# Sixteen Interface Positions, Edit by Edit: A Nanobody Against an NTF2-Like Protein

Q: What is the target, and how does the starting design sit on it?

A: The target is a nuclear transport factor 2 family protein from Chitinophagaceae, and the binder is a nanobody. Poses and outcomes alike come from computation: each verdict is a forecast shift in binding, not one observed in a laboratory. Residues are numbered sequentially along each chain, so nanobody numbers may differ from standard antibody schemes.

Target sequence: MMNIETASAFVGQRIDAFNAHNLEQILDHYADDIEFYSPFIPLLKFNEEGVIRGKPGLRAYFEAGLAAYPELRFTLQQYYTGINTVVISYTSVNGRSAAETFQLNGQGKAVRVYCNYFPAIPVT

Starting design: QVQLQESGGGLVQAGGSLRLSCAASGSIRNINSTGWYRQAPGKQRELVAAIYSDGSIRYANSVKGRFTISRDNAANTVYLQMNSLKPEDTAVYYCNVYQKDRDGGIAAYWGQGTQVTVSS

Here is the predicted structure of the unmutated complex.
Amino acid sequence: MMNIETASAFVGQRIDAFNAHNLEQILDHYADDIEFYSPFIPLLKFNEEGVIRGKPGLRAYFEAGLAAYPELRFTLQQYYTGINTVVISYTSVNGRSAAETFQLNGQGKAVRVYCNYFPAIPVT
Amino acid sequence: QVQLQESGGGLVQAGGSLRLSCAASGSIRNINSTGWYRQAPGKQRELVAAIYSDGSIRYANSVKGRFTISRDNAANTVYLQMNSLKPEDTAVYYCNVYQKDRDGGIAAYWGQGTQVTVSS
């Protein structure tokens, strides 16, 4: 079970890392065996499956995302804690609301992430 | 509509050099970034180098000091000079452009890729 202070730090530090456009600080939140799911992956035409496996691929995807959105700035709305999980709700790019579910390992690193958006991002 | 065409790939011995070109044509607008990615068999696509709209440049750590990205705005062409090539640089190299669309969103464009093979 993740404590509230660890969850708060994870949420705040991840938002701050993205808003600083600091790729290394962003990637420090993820485990080497990460599986990352997002409809932005096919939207940016990075791959068709919509999933990135492993940190080298995630680095490339986040670099593409920061390149696509050079003015990216996230605003935290709320976060929710669960069993080894955190859901982060925030204002994302283009005015979309995001809800990202993070499954964390014993070291507090994300091993599985599901990204959800409103309005929906069309995927085919 | 933007079309990207890579050229300059091929077979080269380790230690050699290649220069890739990516010519852009069509409805070129406010480009947020342009760059090169690569994908080796069985691996995920990775960034090689990018130029952002503010003129800043980013390189992957694995190519820093060996590869140089540049562009010719008059020709709408971006280049990748690859020196001191290693077998692990073997991959399909893809050119990429992210530009603003008219609704404030992002349009993504990718070339079809050019093969680079570095023999030992």

In the modelled pose, the binder covers a mostly greasy patch of target helix, including Leu44, Ala64, Ala67 and Ala68, with loop residues Lys45, Phe46, Tyr69 and Pro70 around it. From CDR1, the side chains of Asn32 and Ser33 hydrogen-bond to the target's backbone at Ala68 and Ala67. CDR2 lays Tyr52 against Ala67. CDR3 brings Tyr98 onto Leu44, Ala64, Ala67 and Ala68, Ile106 onto Ala68 and Tyr69, and Ala108 onto Leu44 and Lys45. Framework residues Tyr37, Gln44, Arg45, Leu47 and Trp110 complete the contact. This design is the first parent; an edit is carried forward only when it improves on the parent.

## Ile106→Met

Q: Ile106 in CDR3 rests against the target's Ala68 and Tyr69. What happens when this step makes it Met, which is still greasy but longer and more flexible?

A: The edit is expected to hurt badly, and the parent stays. The model no longer settles on a reliable pose, so Met106 has no contacts to report. Both side chains are hydrophobic, so the likely problem is shape: a long, flexible chain may not fit where the compact Ile does.

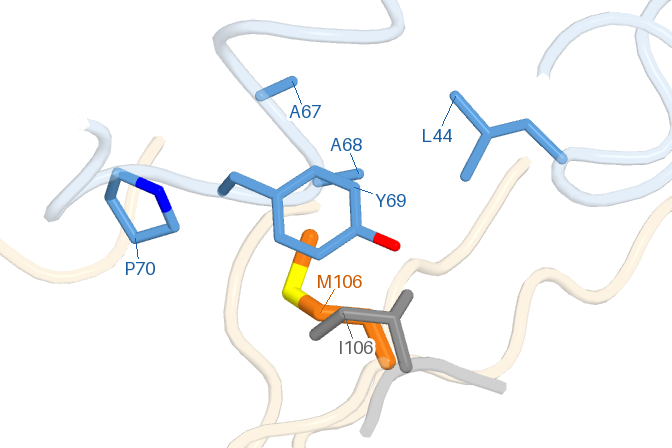
Ile106→Met beside target residues Leu44, Ala67, Ala68, Tyr69 and Pro70, with the old side chain gray, the new one orange and the target blue. Only one of the repeated predictions is pictured each time, with dashes for its possible hydrogen bonds; the text follows the consensus of the predictions, so the two can differ.

## Tyr52→Trp with Ala108→Glu

Q: Tyr52 in CDR2 packs on the target's Ala67. Ala108 in CDR3 packs on Leu44 and Lys45, and its backbone hydrogen-bonds to Lys45. How does the design respond to Trp at 52 and Glu at 108?

A: Together, these edits are computed to be strongly unfavorable, and neither is kept. No trustworthy placement emerges for either new residue. One plausible cause is that Glu puts a larger, charged group where a small Ala sat against Leu44, but the pair is tested together, so the blame cannot be divided.

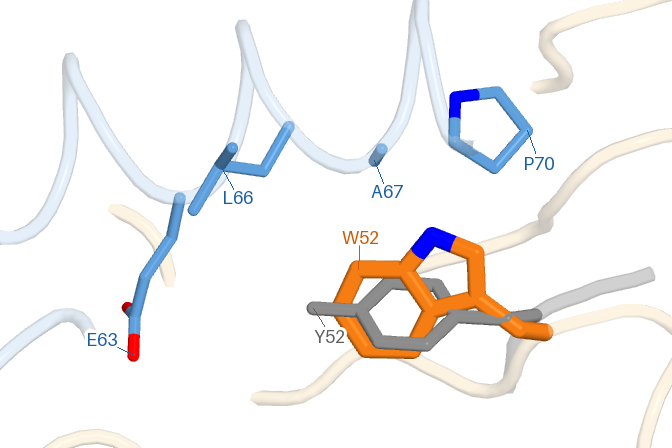
Tyr52→Trp, drawn with target residues Glu63, Leu66, Ala67 and Pro70.

## Gly104→Tyr

Q: Gly104 in CDR3 only grazes the target's Asn94. Does a large aromatic side chain here find something to hold?

A: This step is computed to be neutral, about level with the parent, so Gly104 remains. Tyr104 does gain contacts: its backbone hydrogen-bonds to Asn94 and its side chain packs on Pro122. Elsewhere, the binder's Tyr37 loses its packing on Phe46. The gain and the loss may roughly cancel.

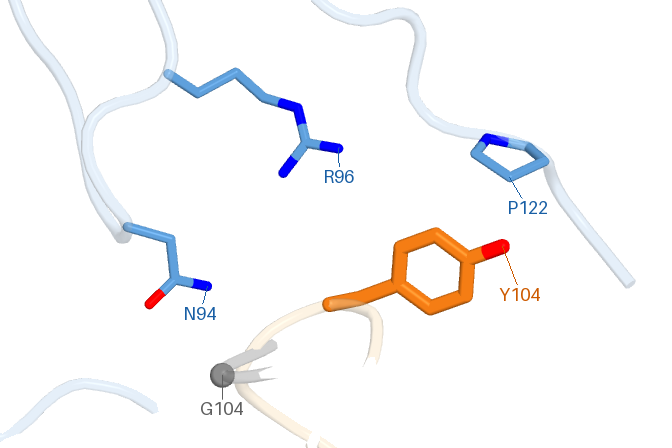
Gly104→Tyr, drawn with target residues Asn94, Arg96 and Pro122.

## Ile106→Leu

Q: Ile106 still packs on the target's Ala68 and Tyr69. What if it becomes Leu, which has the same atoms arranged differently?

A: A large loss is predicted, and the parent keeps Ile. The modelled complex becomes too uncertain to assign contacts to Leu106. Size and greasiness are essentially unchanged, so they cannot explain the drop. The remaining difference is that Ile branches right beside the backbone and Leu one carbon farther out, which suggests a site sensitive to shape.

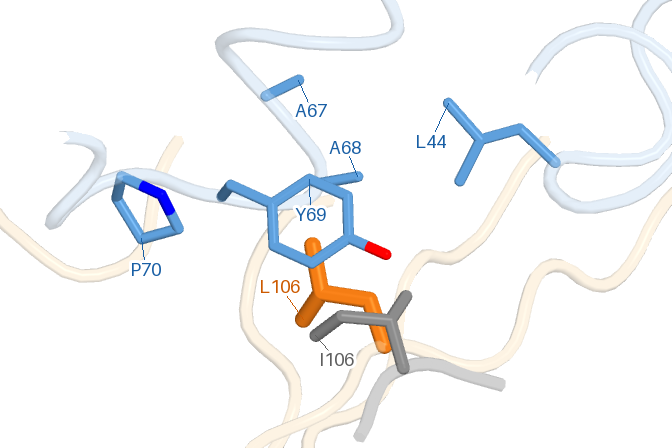
Ile106→Leu, drawn with target residues Leu44, Ala67, Ala68, Tyr69 and Pro70.

## Arg58→Lys with Ala108→Trp

Q: Arg58 in CDR2 lightly brushes the target's Leu23 and Glu63, while Ala108 sits against Leu44 and Lys45 with a backbone hydrogen bond to Lys45. What do Lys58 and Trp108 do together?

A: The combination is expected to hurt badly, so the parent is unchanged. Neither new residue has a dependable position. Lys keeps Arg's positive charge, whereas Trp is far bulkier than Ala, so crowding at 108 is the likelier trouble. That remains an inference, because the edits are not separated.

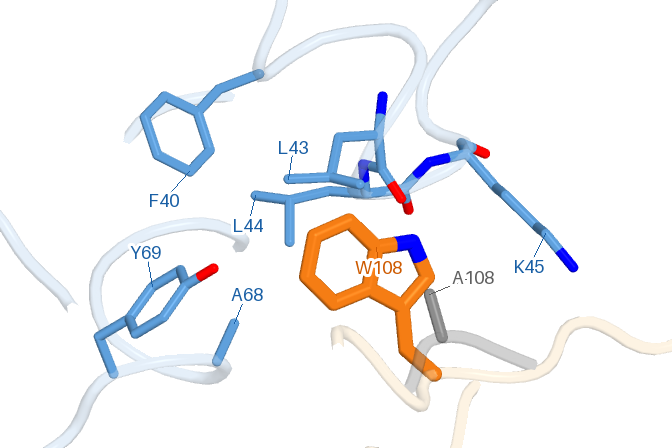
Ala108→Trp, drawn with target residues Phe40, Leu43, Leu44, Lys45, Ala68 and Tyr69.

## Ser33→Arg with Tyr98→Arg

Q: Ser33 in CDR1 packs on the target's Ala67 and hydrogen-bonds to its backbone through the side chain. Tyr98 in CDR3 packs on Leu44, Ala64, Ala67 and Ala68, and its side chain hydrogen-bonds to the backbone of Leu44. Can two Arg residues take over?

A: Computed as strongly unfavorable, the double edit is dropped. The prediction offers no clear pose for either Arg. Two long, positively charged side chains probably sit poorly against a surface of Ala and Leu, though the step does not show which one matters more.

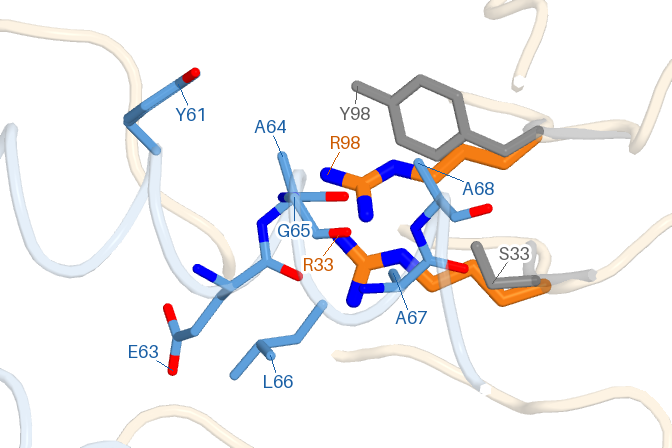
Tyr98→Arg and Ser33→Arg, drawn with target residues Tyr61, Glu63, Ala64, Gly65, Leu66, Ala67 and Ala68.

## Tyr52→Trp with Ala108→Trp

Q: The parent still has Tyr52 on the target's Ala67, and Ala108 on Leu44 and Lys45 with its backbone bond to Lys45. What follows when both become Trp?

A: Binding is expected to suffer heavily, and both original residues stay. Where either Trp would sit is left unresolved. Bulk is again a reasonable suspect, since both positions grow and Ala108 grows the most, but the effects of the two edits cannot be told apart.

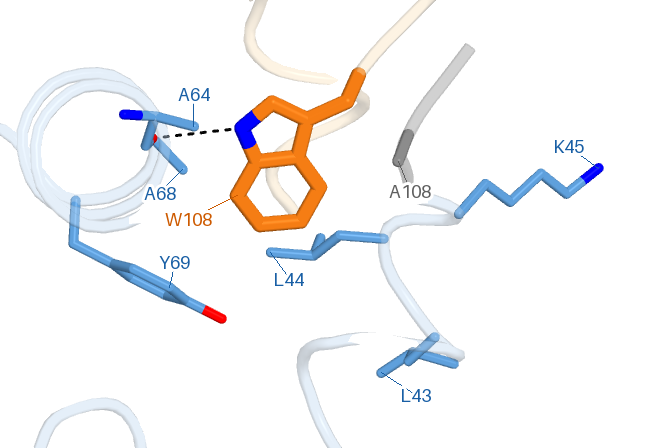
Ala108→Trp, drawn with target residues Leu43, Leu44, Lys45, Ala64, Ala68 and Tyr69.

## Asn32→Ile

Q: Asn32 in CDR1 packs on the target's Pro70, and its side chain hydrogen-bonds to the backbone of Ala68. What does a purely greasy side chain do in its place?

A: This single edit is computed to be highly unfavorable, and Asn32 stays. The model gives no firm account of Ile32's surroundings. Ile's side chain cannot hydrogen-bond, so the lost link to Ala68 is the likely reason.

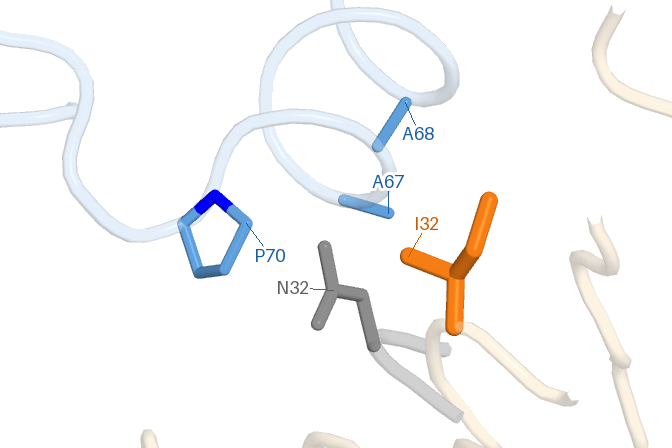
Asn32→Ile, drawn with target residues Ala67, Ala68 and Pro70.

## Tyr98→Asn

Q: Tyr98 packs on the target's Leu44, Ala64, Ala67 and Ala68 and hydrogen-bonds to Leu44's backbone through its side chain. Is a small polar residue enough here?

A: The forecast is a severe loss, so the parent keeps Tyr98. Asn98 cannot be placed with confidence. Asn can still hydrogen-bond, but it has no aromatic ring to cover the greasy patch, and that missing surface probably costs the most. Because nothing else changes, the predicted loss belongs to this edit alone.

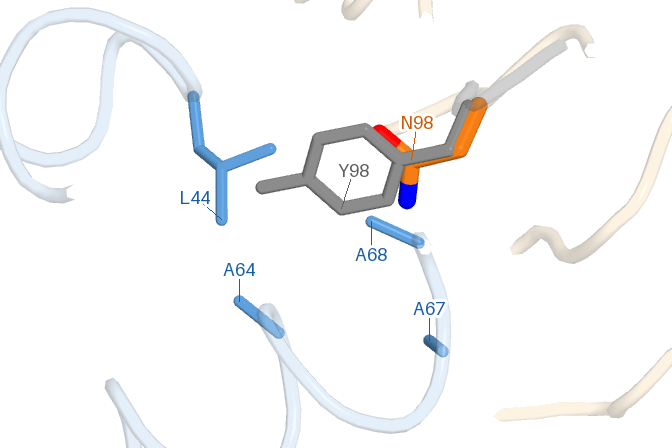
Tyr98→Asn, drawn with target residues Leu44, Ala64, Ala67 and Ala68.

## Arg58→Tyr with Gly105→Pro

Q: Arg58 lightly brushes the target's Leu23 and Glu63, and Gly105 in CDR3 has only a faint contact with Asn94. What happens when they become Tyr and Pro?

A: The pair is expected to hurt badly and is not carried forward. No reliable contacts can be read for either residue. The parent's weak contacts here do not explain so large a drop. Pro is much more rigid than Gly, so it may disturb the CDR3 loop, but Tyr58 could contribute too.

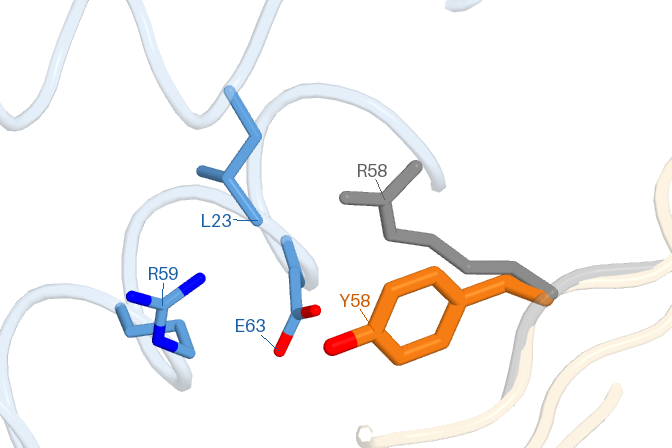
Arg58→Tyr, drawn with target residues Leu23, Arg59 and Glu63.

## Ser33→Thr with Ser53→Thr and Gly105→Ser

Q: Ser33 packs on the target's Ala67 and bonds to its backbone through the side chain, Ser53 in CDR2 lightly meets Pro70, and Gly105 lightly meets Asn94. How does the design take three modest enlargements?

A: Poorly, by the forecast: the set is computed to be strongly unfavorable, and the parent stands. All three new residues lack a settled position. Thr keeps Ser's hydroxyl, so lost polarity is not an obvious cause at 33 or 53. The contacts do not explain the result, and no single edit can be blamed.

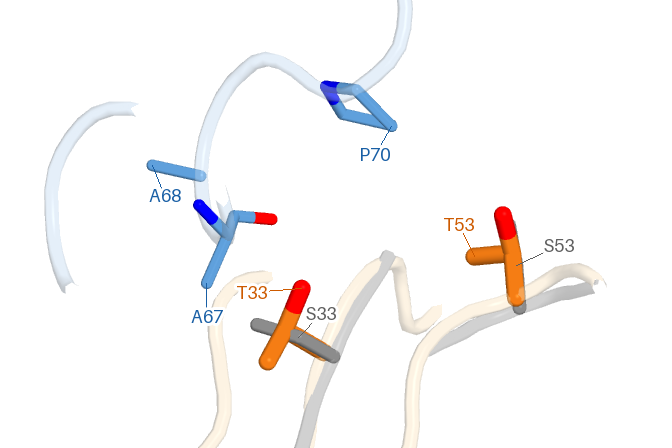
Ser33→Thr and Ser53→Thr, drawn with target residues Ala67, Ala68 and Pro70.

## Arg58→His with Tyr98→Phe and Ile106→Gly

Q: Arg58 brushes the target's Leu23 and Glu63. Tyr98 covers Leu44, Ala64, Ala67 and Ala68 and bonds to Leu44's backbone, while Ile106 packs on Ala68 and Tyr69. What becomes of the design with His, Phe and Gly at these positions?

A: A large penalty is predicted, and none of the three is kept. The pose is too doubtful to describe new contacts. Gly106 has no side chain to pack on Ala68 and Tyr69, which likely contributes. Phe98 and His58 are not tested separately, so this step does not condemn either.

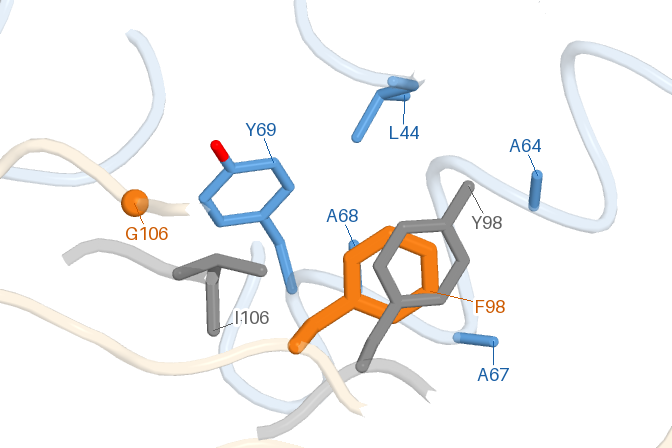
Tyr98→Phe and Ile106→Gly, drawn with target residues Leu44, Ala64, Ala67, Ala68 and Tyr69.

## Arg102→Ser with Gly105→Asp and Ile106→Val

Q: Arg102 in CDR3 has no steady contact with the target, Gly105 barely reaches Asn94, and Ile106 packs on Ala68 and Tyr69. What do Ser, Asp and Val bring?

A: This step is expected to help, and all three edits enter the new parent. Asp105 hydrogen-bonds to the target's Asn94 and forms a salt bridge with Arg96. Val106 keeps Ala68 and Tyr69 and adds Leu44, while Ser102 still has no steady contact. Tyr98 loses its hydrogen bond to Leu44's backbone. Asp's negative charge facing Arg96's positive one is a likely source of gain, but the edits arrive together and share the credit.

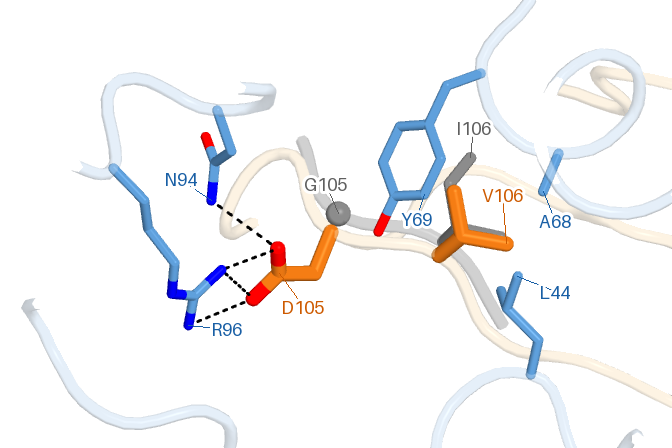
Ile106→Val and Gly105→Asp, drawn with target residues Leu44, Ala68, Tyr69, Asn94 and Arg96.

## Tyr52→Met

Q: In the new parent, Tyr52 still packs on the target's Ala67. What changes when its aromatic ring gives way to a flexible, greasy chain?

A: The edit is computed to be favorable, and Met52 joins the parent. Met52 still packs on Ala67, while Tyr98 no longer packs on Ala64. The contact list shows no clear source for the gain. It does suggest that greasy contact matters more here than an aromatic ring.

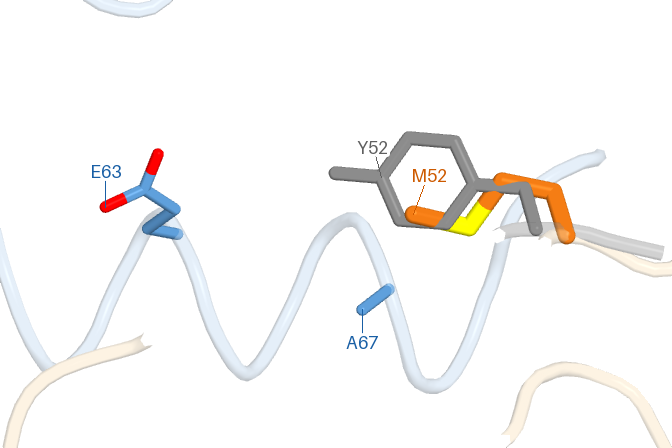
Tyr52→Met, drawn with target residues Glu63 and Ala67.

## Asn32→Asp with Asp105→Tyr and Val106→Met

Q: Asn32 packs on the target's Pro70 and bonds to Ala68's backbone. Asp105 holds Asn94 and Arg96, and Val106 packs on Leu44, Ala68 and Tyr69. Can Asp, Tyr and Met replace them?

A: The trio is expected to hurt badly, leaving the parent as it was. None of the new side chains has a clear location. Tyr105 lacks the negative charge that pairs with Arg96, a probable part of the loss, but the other two edits also alter working contacts, so the shares are unknown.

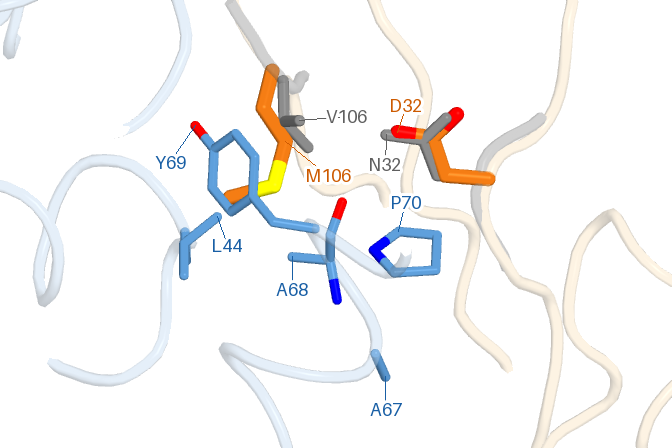
Val106→Met and Asn32→Asp, drawn with target residues Leu44, Ala67, Ala68, Tyr69 and Pro70.

## Asn32→Met with Met52→Leu and Arg58→Glu

Q: Asn32 still packs on the target's Pro70 and bonds to Ala68's backbone, Met52 packs on Ala67, and Arg58 now lightly touches His21, Leu66 and Ala67. What do Met, Leu and Glu do here?

A: They are computed to be strongly unfavorable as a group, and the parent keeps its residues. The new contacts cannot be read. Met32 has no side-chain group suited to replacing Asn32's hydrogen bond, which may be a main cause. Leu52 and the charge reversal at 58 remain possible contributors.

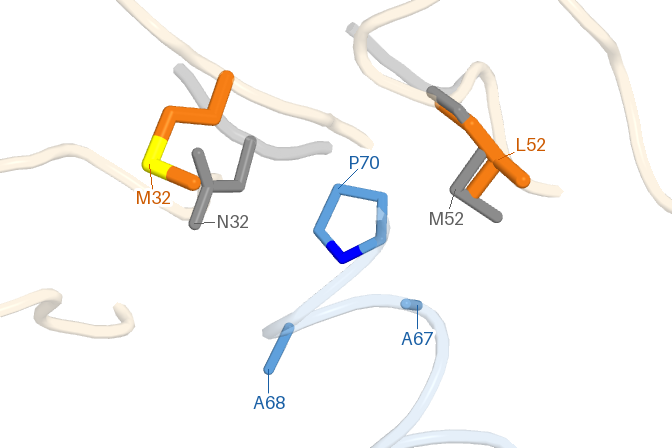
Asn32→Met and Met52→Leu, drawn with target residues Ala67, Ala68 and Pro70.

## Tyr98→Phe with Asp103→Thr

Q: Tyr98 now packs on the target's Leu44, Ala67 and Ala68, without its earlier hydrogen bond. Asp103 in CDR3 hydrogen-bonds to Asn94 through its backbone. What do Phe98 and Thr103 change?

A: Together they are expected to help, and both are carried forward. Phe98 keeps Leu44 and Ala68 but loses Ala67, and Thr103 keeps the backbone bond to Asn94. Phe retains the aromatic ring, and the hydroxyl it lacks was no longer bonding to the target, so that swap plausibly costs little. Which edit provides the gain is unresolved.

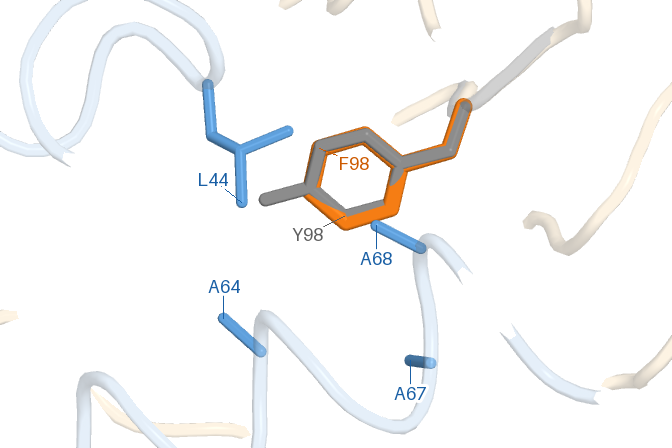
Tyr98→Phe, drawn with target residues Leu44, Ala64, Ala67 and Ala68.

## The final design

Q: Which design is the overall best?

A: It is the last parent, carrying Met52, Phe98, Ser102, Thr103, Asp105 and Val106. It is predicted to bind far better than the starting design, in a pose the model holds with confidence.

Final design: QVQLQESGGGLVQAGGSLRLSCAASGSIRNINSTGWYRQAPGKQRELVAAIMSDGSIRYANSVKGRFTISRDNAANTVYLQMNSLKPEDTAVYYCNVFQKDSTGDVAAYWGQGTQVTVSS

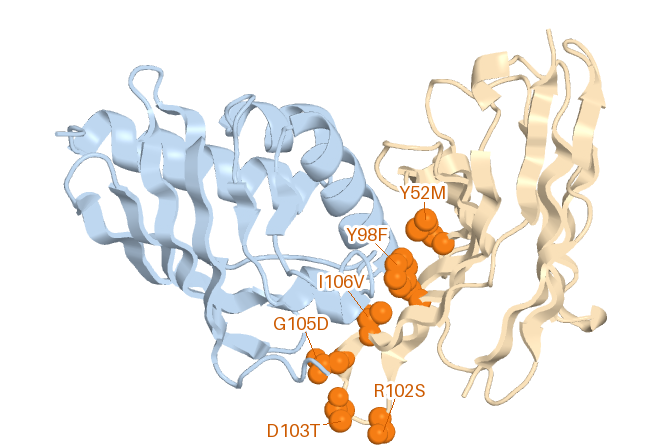
The whole final complex, with the target pale blue, the binder pale orange and the side chains that differ from the start shown as orange spheres.

## What this target wants from a binder

Q: Which positions carry the interface, and what does each need?

A: The predictions favor an aromatic residue at 98, over Leu44 and Ala68. Asn98 alone is forecast to fail, while Phe98 appears in both a losing and a winning combination, so its surroundings matter. At 106 they favor a compact side chain branched beside the backbone: Ile and Val are accepted, whereas Met and Leu are each unfavorable alone. Gly106 fares badly too, but only in company.

In CDR1, they favor keeping Asn32, whose side chain reaches Ala68's backbone; Ile alone is costly, and Asp and Met appear only in losing groups. Ser33 is best kept as well, though Arg and Thr there were never isolated. At 52, Met is favored over Tyr for covering Ala67, while Trp and Leu remain unproven outside combinations. Asp105 is attractive for its charge pairing with Arg96 and its bond to Asn94, with the caution that it arrived alongside other edits.

Q: What is best avoided?

A: The predictions advise against bulk or charge at 108, where small Ala meets Leu44 and Lys45, although Glu and Trp were tried only with partners. Every change at 58 sits in a losing combination, so keeping Arg is the cautious choice rather than a demonstrated need. Extra contact is no guarantee either: Tyr104 gains some and is still computed to be neutral. Overall, the modelled surface favors snug, greasy side chains over its helix, side-chain hydrogen bonds to its exposed backbone, and a negative charge near Arg96.